Biochemist: Which surface of the target does this nanobody cover?

Structural biologist: A stretch of strands, the neighbouring loops and parts of nearby helices on a STAS domain-containing protein from Candidatus Liptonbacteria. All structures and effects here come from computation, not experiment.

Biochemist: I number each chain sequentially, without an antibody scheme. The target is: MEQTTTSELVIQKDEIDGVEVFSAFGDLIISTAKGLLGKAEESILEEKSKIVFNLTLIDFMDKFGIGIVVKTCQEIKKENGKFAIILNPVLSELFKKCRLDDYVKIFVCGEGDDLAEKEKEAVNWVRS

The starting binder is: QVQLVETGGGLVQAGGSLRLSCVASGGLSSIFFVGWFRQAPGKERDFVAGITIGDGLTYYQDSVKGRFTISRDNAKNTVYLQMNSLKPEDTAVYYCKAADYWDSESYRADVVWGRGTLVTVSS

Modelled complex:
């Protein structure tokens, strides 16, 4: 039994240079992923459609979690906003295997990288 | 491979302070992120604070901002939670959690939890 299956997804919102940055912790799966989409939808209703998901701190993402990321991207594009995600290298390869790397803007934060610098890169990209 | 041991819990009066320690046997060098969570009787486990080991970026639940401070000492393989202005609502078992860098074959982080340390805040 995976012990993390009982964990909730924690979502922390920050605003950096007018961009909504959501950091997620735990498992991004069907039971938790709609909460992350909901946070992005709240920002869109407030006319804040420049959004970054920092997903480097999650423990696992299944296909429903991937689907929610894609759905979020679609919703933001409908609003003429910009959306980027930050992934570790393993998740980045998973997105490439799913052929999503051309659809969703991805920044990769690997071992030795500075997460704060990757956040700034993603924020700058969605602002542009 | 990494094991986490929490220390520093105890009984304290409201308004008091405690410092919790989470020592990573096997070291912090393979660990990307450490978080503190707490669980009060009859409640779900809640996030309290977290820190990235490499660049020290910190995260706090709103209810503890300004009262709790998370820090790390990589040379001692230890993450600290300084808890000030404690309230009876802070009474819980406090757990530390470590997540290493992801395994490329399983597409999952290797997550380890400590056994917990009890904090009791009396009014």
């Amino acid at each position: 039994m995976e012990q993390t299956t009982t964990s909730e997804l924690v979502i922390q919102k920050d605003e950096i240079d007018g961009v909504e940055v959501f950091s997620a912790f735990g498992d991004l799966i069907i039971s938790t992923a709609k909460g992350l989409l909901g946070k992005a939808e709240e920002s869109i209703l407030e006319e804040k459609s420049k959004i970054v998901f920092n997903l480097t701190l999650i423990d696992f993402m299944d296909k429903f979690g991937i689907g929610i990321v894609v759905k979020t991207c679609q919703e933001i594009k409908k609003e003429n906003g910009k959306f980027a995600i930050i992934l570790n290298p393993v998740l980045s390869e998973l997105f490439k295997k799913c052929r999503l790397d051309d659809y969703v803007k991805i920044f990769v934060c690997g071992e030795g990288d500075d997460l704060a610098e990757k956040e700034k890169e993603a924020v700058n990209w969605v602002r542009s | 491979q990494v094991q986490l041991v929490e220390t520093g819990g105890g009984l304290v009066q409201a308004g008091g302070s405690l410092r919790l320690s989470c020592v990573a046997s096997g070291g912090l060098s393979s660990i990307f992120f450490v978080g503190w969570f707490r669980q009060a009787p009859g409640k779900e486990r809640d996030f309290v604070a977290g820190i990235t080991i490499g660049d020290g970026l910190t995260y706090y639940q709103d209810s503890v901002k300004g009262r709790f401070t998370i820090s790390r000492d990589n040379a001692k393989n230890t993450v600290y939670l300084q808890m000030n202005s404690l309230k009876p609502e802070d009474t819980a078992v406090y757990y530390c959690k470590a997540a290493d860098y992801w395994d490329s074959e399983s597409y999952r982080a290797d997550v380890v939890w400590g056994r917990g340390t009890l904090v009791t805040v009396s009014s």

What does F to I at position 33 do?

Structural biologist: This CDR1 phenylalanine lies against target F25 and L57. The swap brings a large predicted loss. Isoleucine reaches only L57, so a broad ring is probably needed to cover both.

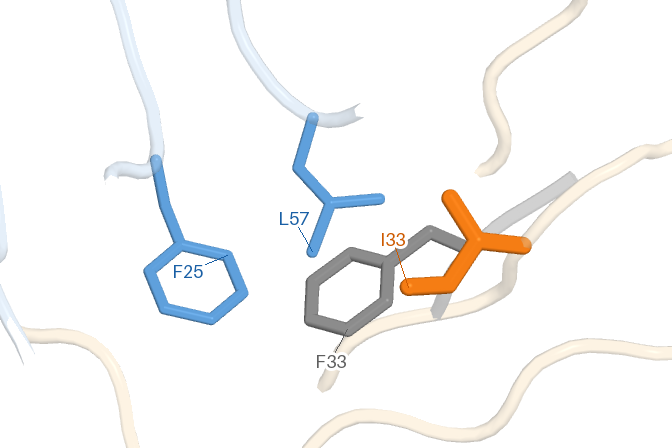
F to I at position 33 near target F25 and L57, with the old side chain gray, the new one orange and target residues blue. Only one of the repeated predictions is pictured each time, with dashes for its possible hydrogen bonds; the text follows the consensus of the predictions, so the two can differ.

Biochemist: And A to Q at position 99, in CDR3?

Structural biologist: The alanine only grazes target D59. Predicted binding is essentially unchanged. Glutamine hydrogen-bonds to target D59 and the backbone of L57 and I58, but the cost of shedding water may cancel the benefit.

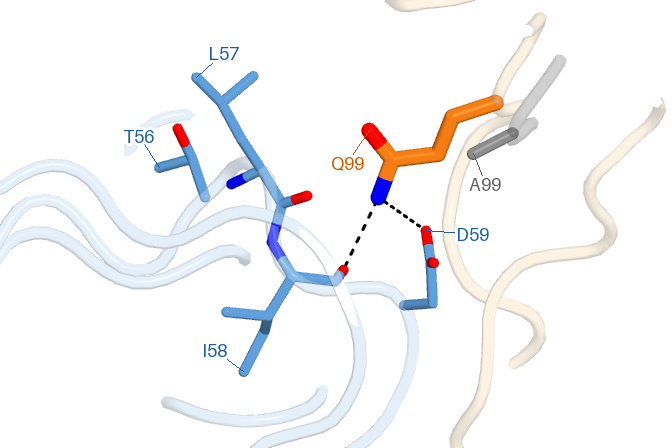
A to Q at position 99, with target L57, I58 and D59.

Biochemist: What about Y to R at position 59?

Structural biologist: This CDR2 tyrosine covers target Q12, S23, F25 and L57. The variant is predicted to bind far more weakly. Arginine forms salt bridges with target D14 and E119 and a hydrogen bond to S23, which apparently cannot replace the ring's packing.

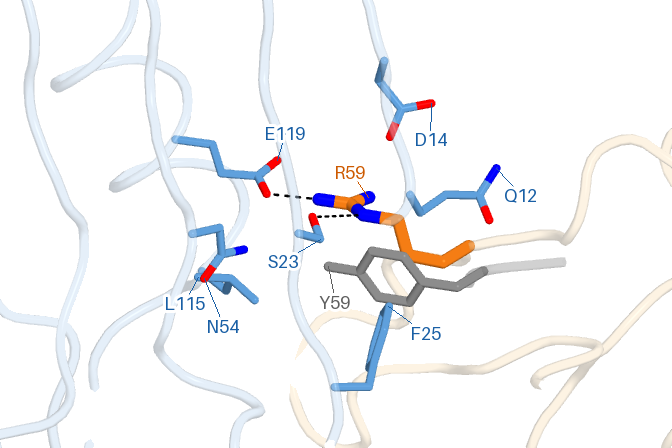
Y to R at position 59, with target D14, S23, F25 and E119.

Biochemist: Next is D to W at position 55.

Structural biologist: The CDR2 aspartate hydrogen-bonds to the backbone of target L115 and A116, despite the like charge of D114 nearby. The swap is predicted to weaken binding greatly. Tryptophan shifts to target D113 and D114 and loses both bonds, which likely mattered more than any repulsion.

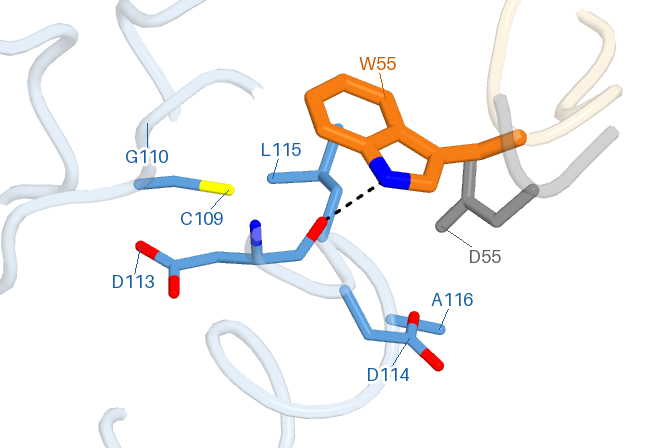
D to W at position 55, with target D113, D114, L115 and A116.

Biochemist: Suppose we combine Y to H at position 59, Y to N at position 107 and R to S at position 108.

Structural biologist: Besides binder Y59's contacts, this involves CDR3, where Y107 meets target V90, L94 and K97, and R108 meets target F60. The predicted loss is large. No reliable binding arrangement emerges, so I cannot describe new contacts or blame one swap.

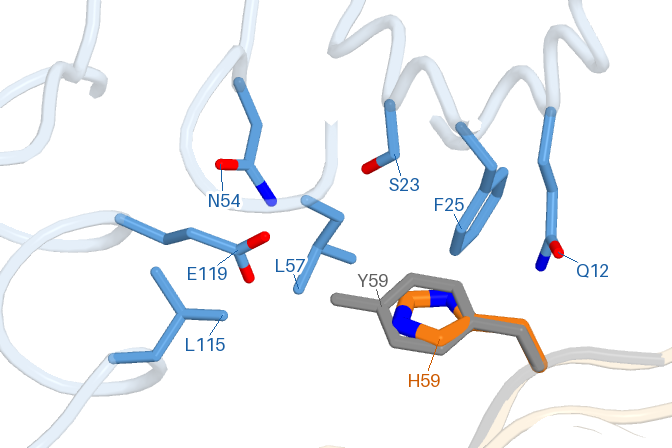
Y to H at position 59, with the variant overlaid on the earlier design's pose, near target S23, F25 and L57.

Biochemist: How does S to M at position 104 fare?

Structural biologist: This CDR3 serine just brushes target V90. The variant is predicted to bind more weakly. Methionine rests against target V90 and E93, so the contacts don't explain the loss.

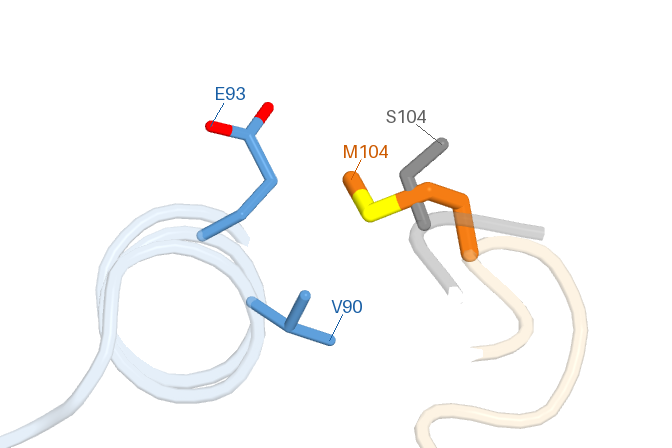
S to M at position 104, with target V90 and E93.

Biochemist: And R to S at position 108 alone?

Structural biologist: The arginine leans on target F60. Replacing it gives a predicted loss. Serine still touches F60, but presumably covers the ring less well.

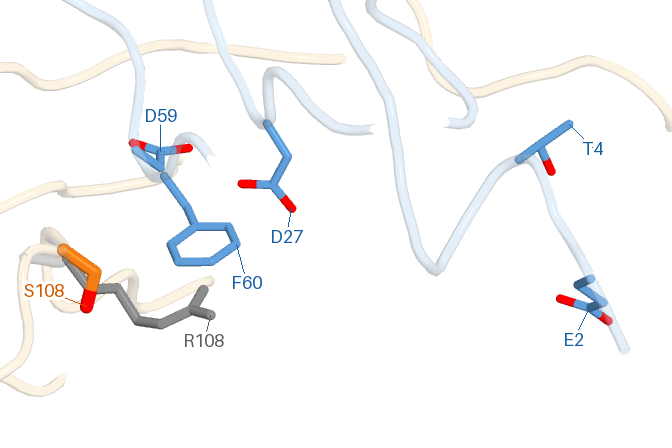
R to S at position 108, with target D27 and F60.

Biochemist: What happens with A to M at position 109?

Structural biologist: This CDR3 alanine sits against target D59, and their backbones share a hydrogen bond. Binding is predicted to weaken sharply. Methionine keeps the bond and also reaches target I58, but its bulk may strain the close fit.

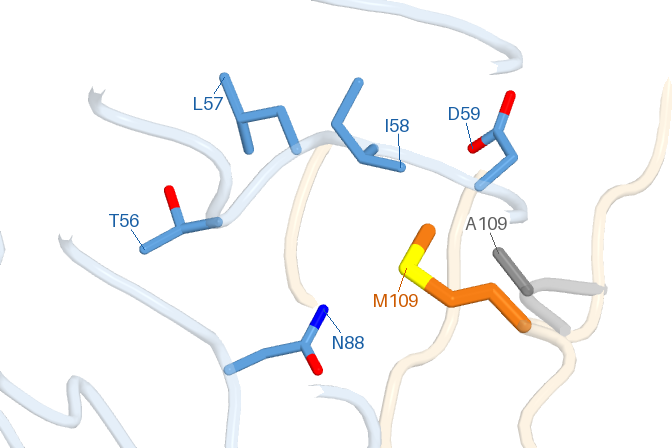
A to M at position 109, with target I58 and D59.

Biochemist: Now take L to R at position 57, A to Q at position 99 and Y to L at position 107 together.

Structural biologist: In the binder, CDR2's L57 touches target L115, A99 grazes target D59, and Y107 meets target V90, L94 and K97. This step is a predicted gain and replaces the starting design as the current lead. Arginine bridges to target D14 and E119, glutamine makes its earlier hydrogen bonds, and leucine only skims target F60 and V90. Charge pairing may help, but no swap can be credited individually.

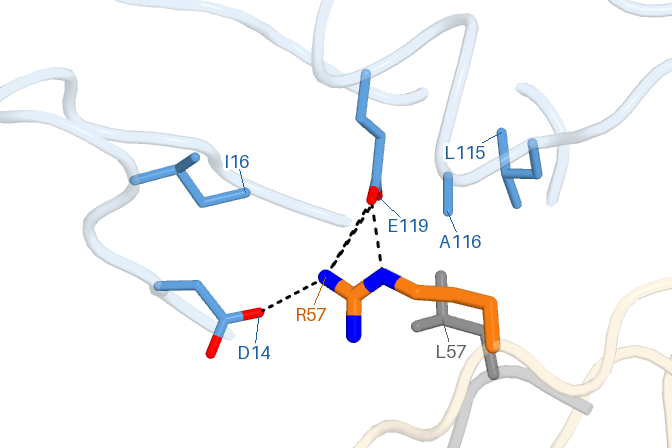
L to R at position 57, with target D14, L115 and E119.

Biochemist: On that design, what does Y to H at position 59 do?

Structural biologist: Here the tyrosine contacts target S23, F25 and L57 and hydrogen-bonds to N54 and E119. The result is a large predicted loss. Histidine retains only target F25 and L57, suggesting its ring is too small for the site.

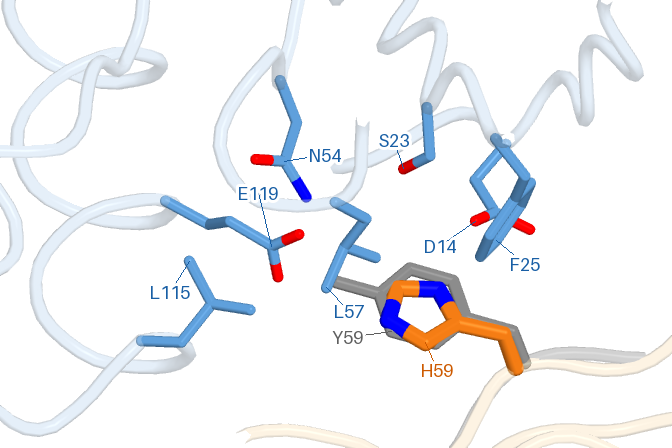
Y to H at position 59, with target F25, N54, L57 and E119.

Biochemist: And K to Y at position 97?

Structural biologist: This CDR3 lysine forms a salt bridge with target D59. The swap is predicted to weaken binding. Tyrosine offers D59 a neutral hydrogen bond, probably a poorer match for its charge.

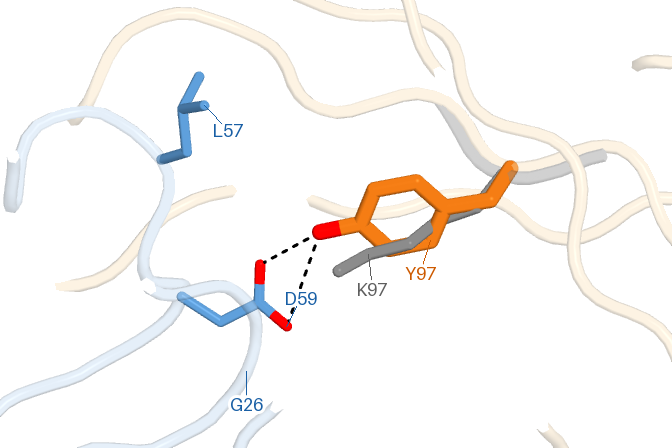
K to Y at position 97, with target D59.

Biochemist: What about F to L at position 33, D to N at position 55 and K to R at position 97?

Structural biologist: Those residues hold, respectively, target F25 and L57, the backbone of L115 and A116, and D59. The variant is predicted to bind much more weakly. Leucine and arginine keep their partners, while asparagine loses the backbone bonds. That makes it a suspect, though this step doesn't isolate it.

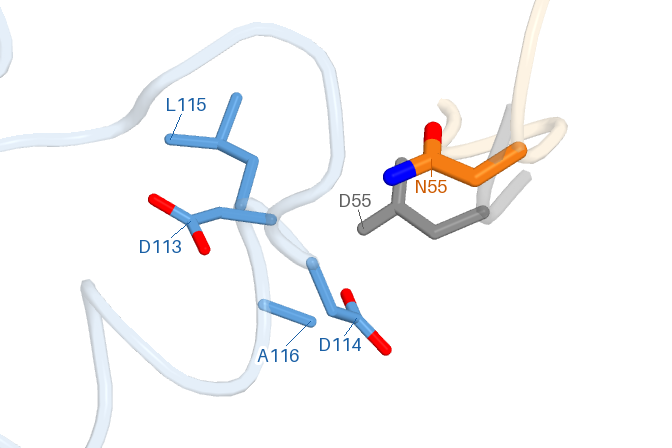
D to N at position 55, with target D114, L115 and A116.

Biochemist: Then there is Y to W at position 59.

Structural biologist: The tyrosine still lies over target S23, F25 and L57, bonding to N54 and E119. This swap is predicted to strengthen binding and joins the current lead. Tryptophan spans target Q12, S23, F25, L57 and L115, trading the old hydrogen bonds for one to S23. Given the arginine and histidine results, broad aromatic coverage seems to be what counts.

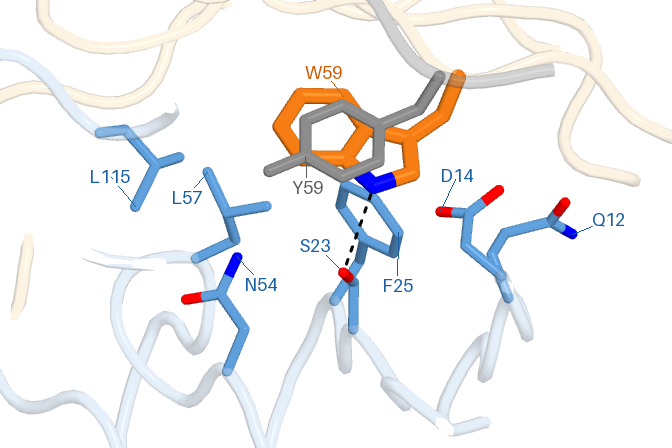
Y to W at position 59, with target Q12, S23, F25, L57 and L115.

Biochemist: How about F to N at position 32?

Structural biologist: This CDR1 ring rests on target T56 and L57. The variant is predicted to bind more tightly and becomes the current lead. Asparagine hydrogen-bonds to the backbone of target T56, which may suit this loop better than a hydrophobic ring. The gain comes even though binder D55 loses its bond to target A116.

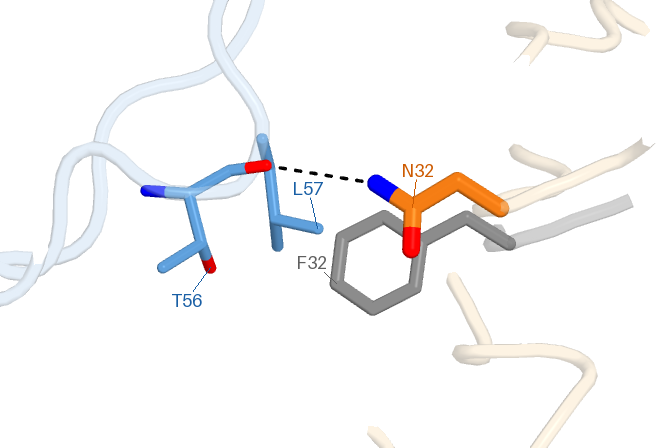
F to N at position 32, with target T56 and L57.

Biochemist: And A to V at position 109?

Structural biologist: The alanine lies against target D59, backbone bonded to backbone. Valine gives a predicted loss. It keeps both contacts, so as with methionine, I infer there is little spare room.

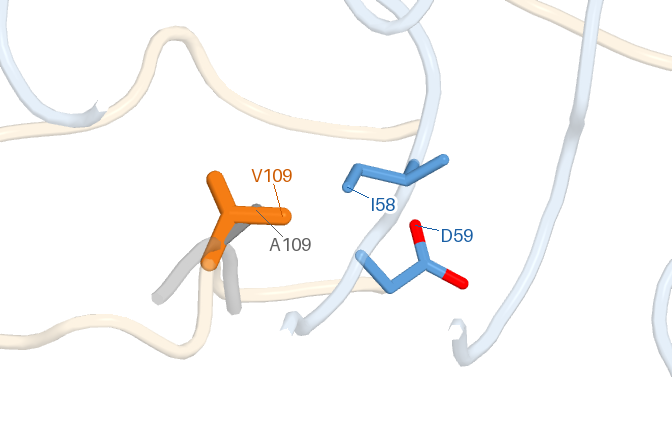
A to V at position 109, with target I58 and D59.

Biochemist: What does R to K at position 57 do?

Structural biologist: The arginine pairs with target D14 and E119 and touches L115. Predicted binding stays about level, so the current lead keeps arginine. Lysine retains target E119 and L115, suggesting the bridge to D14 is dispensable.

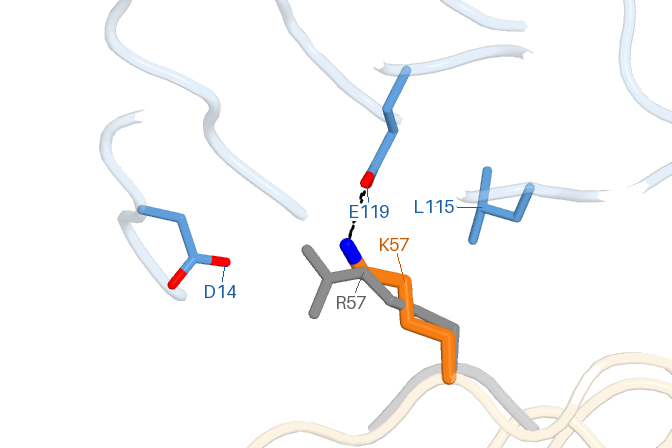
R to K at position 57, with target D14, L115 and E119.

Biochemist: And D to I at position 103?

Structural biologist: This CDR3 aspartate hardly reaches target V90. The variant is predicted to bind more weakly. Isoleucine makes equally little contact, which leaves the loss unexplained.

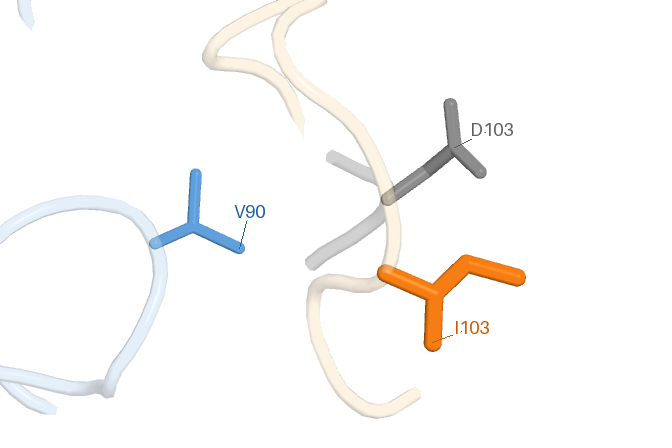
D to I at position 103, with target V90.

Biochemist: Which design comes out best overall?

Structural biologist: The current lead, carrying N32, R57, W59, Q99 and L107. It has a confidently modelled interface and is predicted to bind far more tightly than the start. Its sequence is: QVQLVETGGGLVQAGGSLRLSCVASGGLSSINFVGWFRQAPGKERDFVAGITIGDGRTWYQDSVKGRFTISRDNAKNTVYLQMNSLKPEDTAVYYCKAQDYWDSESLRADVVWGRGTLVTVSS

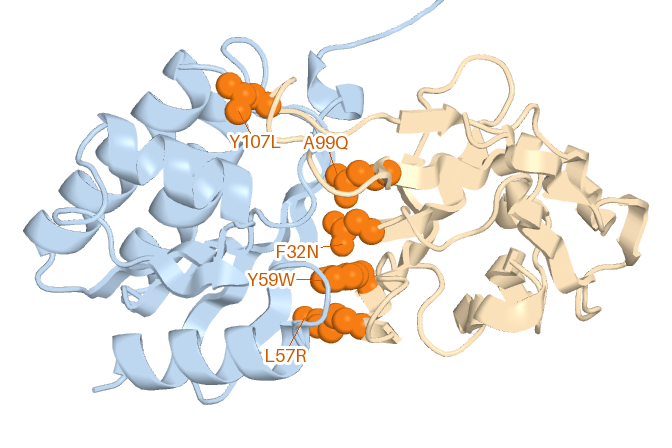
The final complex, with the target pale blue, the binder pale orange and side chains that differ from the start as orange spheres.

Biochemist: So what does this target want from a binder?

Structural biologist: The predictions favor aromatic cover over target F25 and L57, from binder F33 and W59. Around it they favor matched polar groups: binder N32 and D55 bonding to target backbone, and K97 pairing with target D59. Arginine or lysine serves at binder position 57, facing target E119, though its own benefit is never isolated.

In CDR3, they favor keeping A109 small and R108 against target F60. Binder W102, never varied, lies across target I58 to F60, N88, V90 and L91.

They disfavor smaller or non-aromatic residues at binder positions 33 and 59, bulk at 55 and 109, and hydrophobic swaps at 103 and 104. Added contacts alone do not ensure a predicted gain, especially when they displace a well-fitted ring or backbone hydrogen bonds.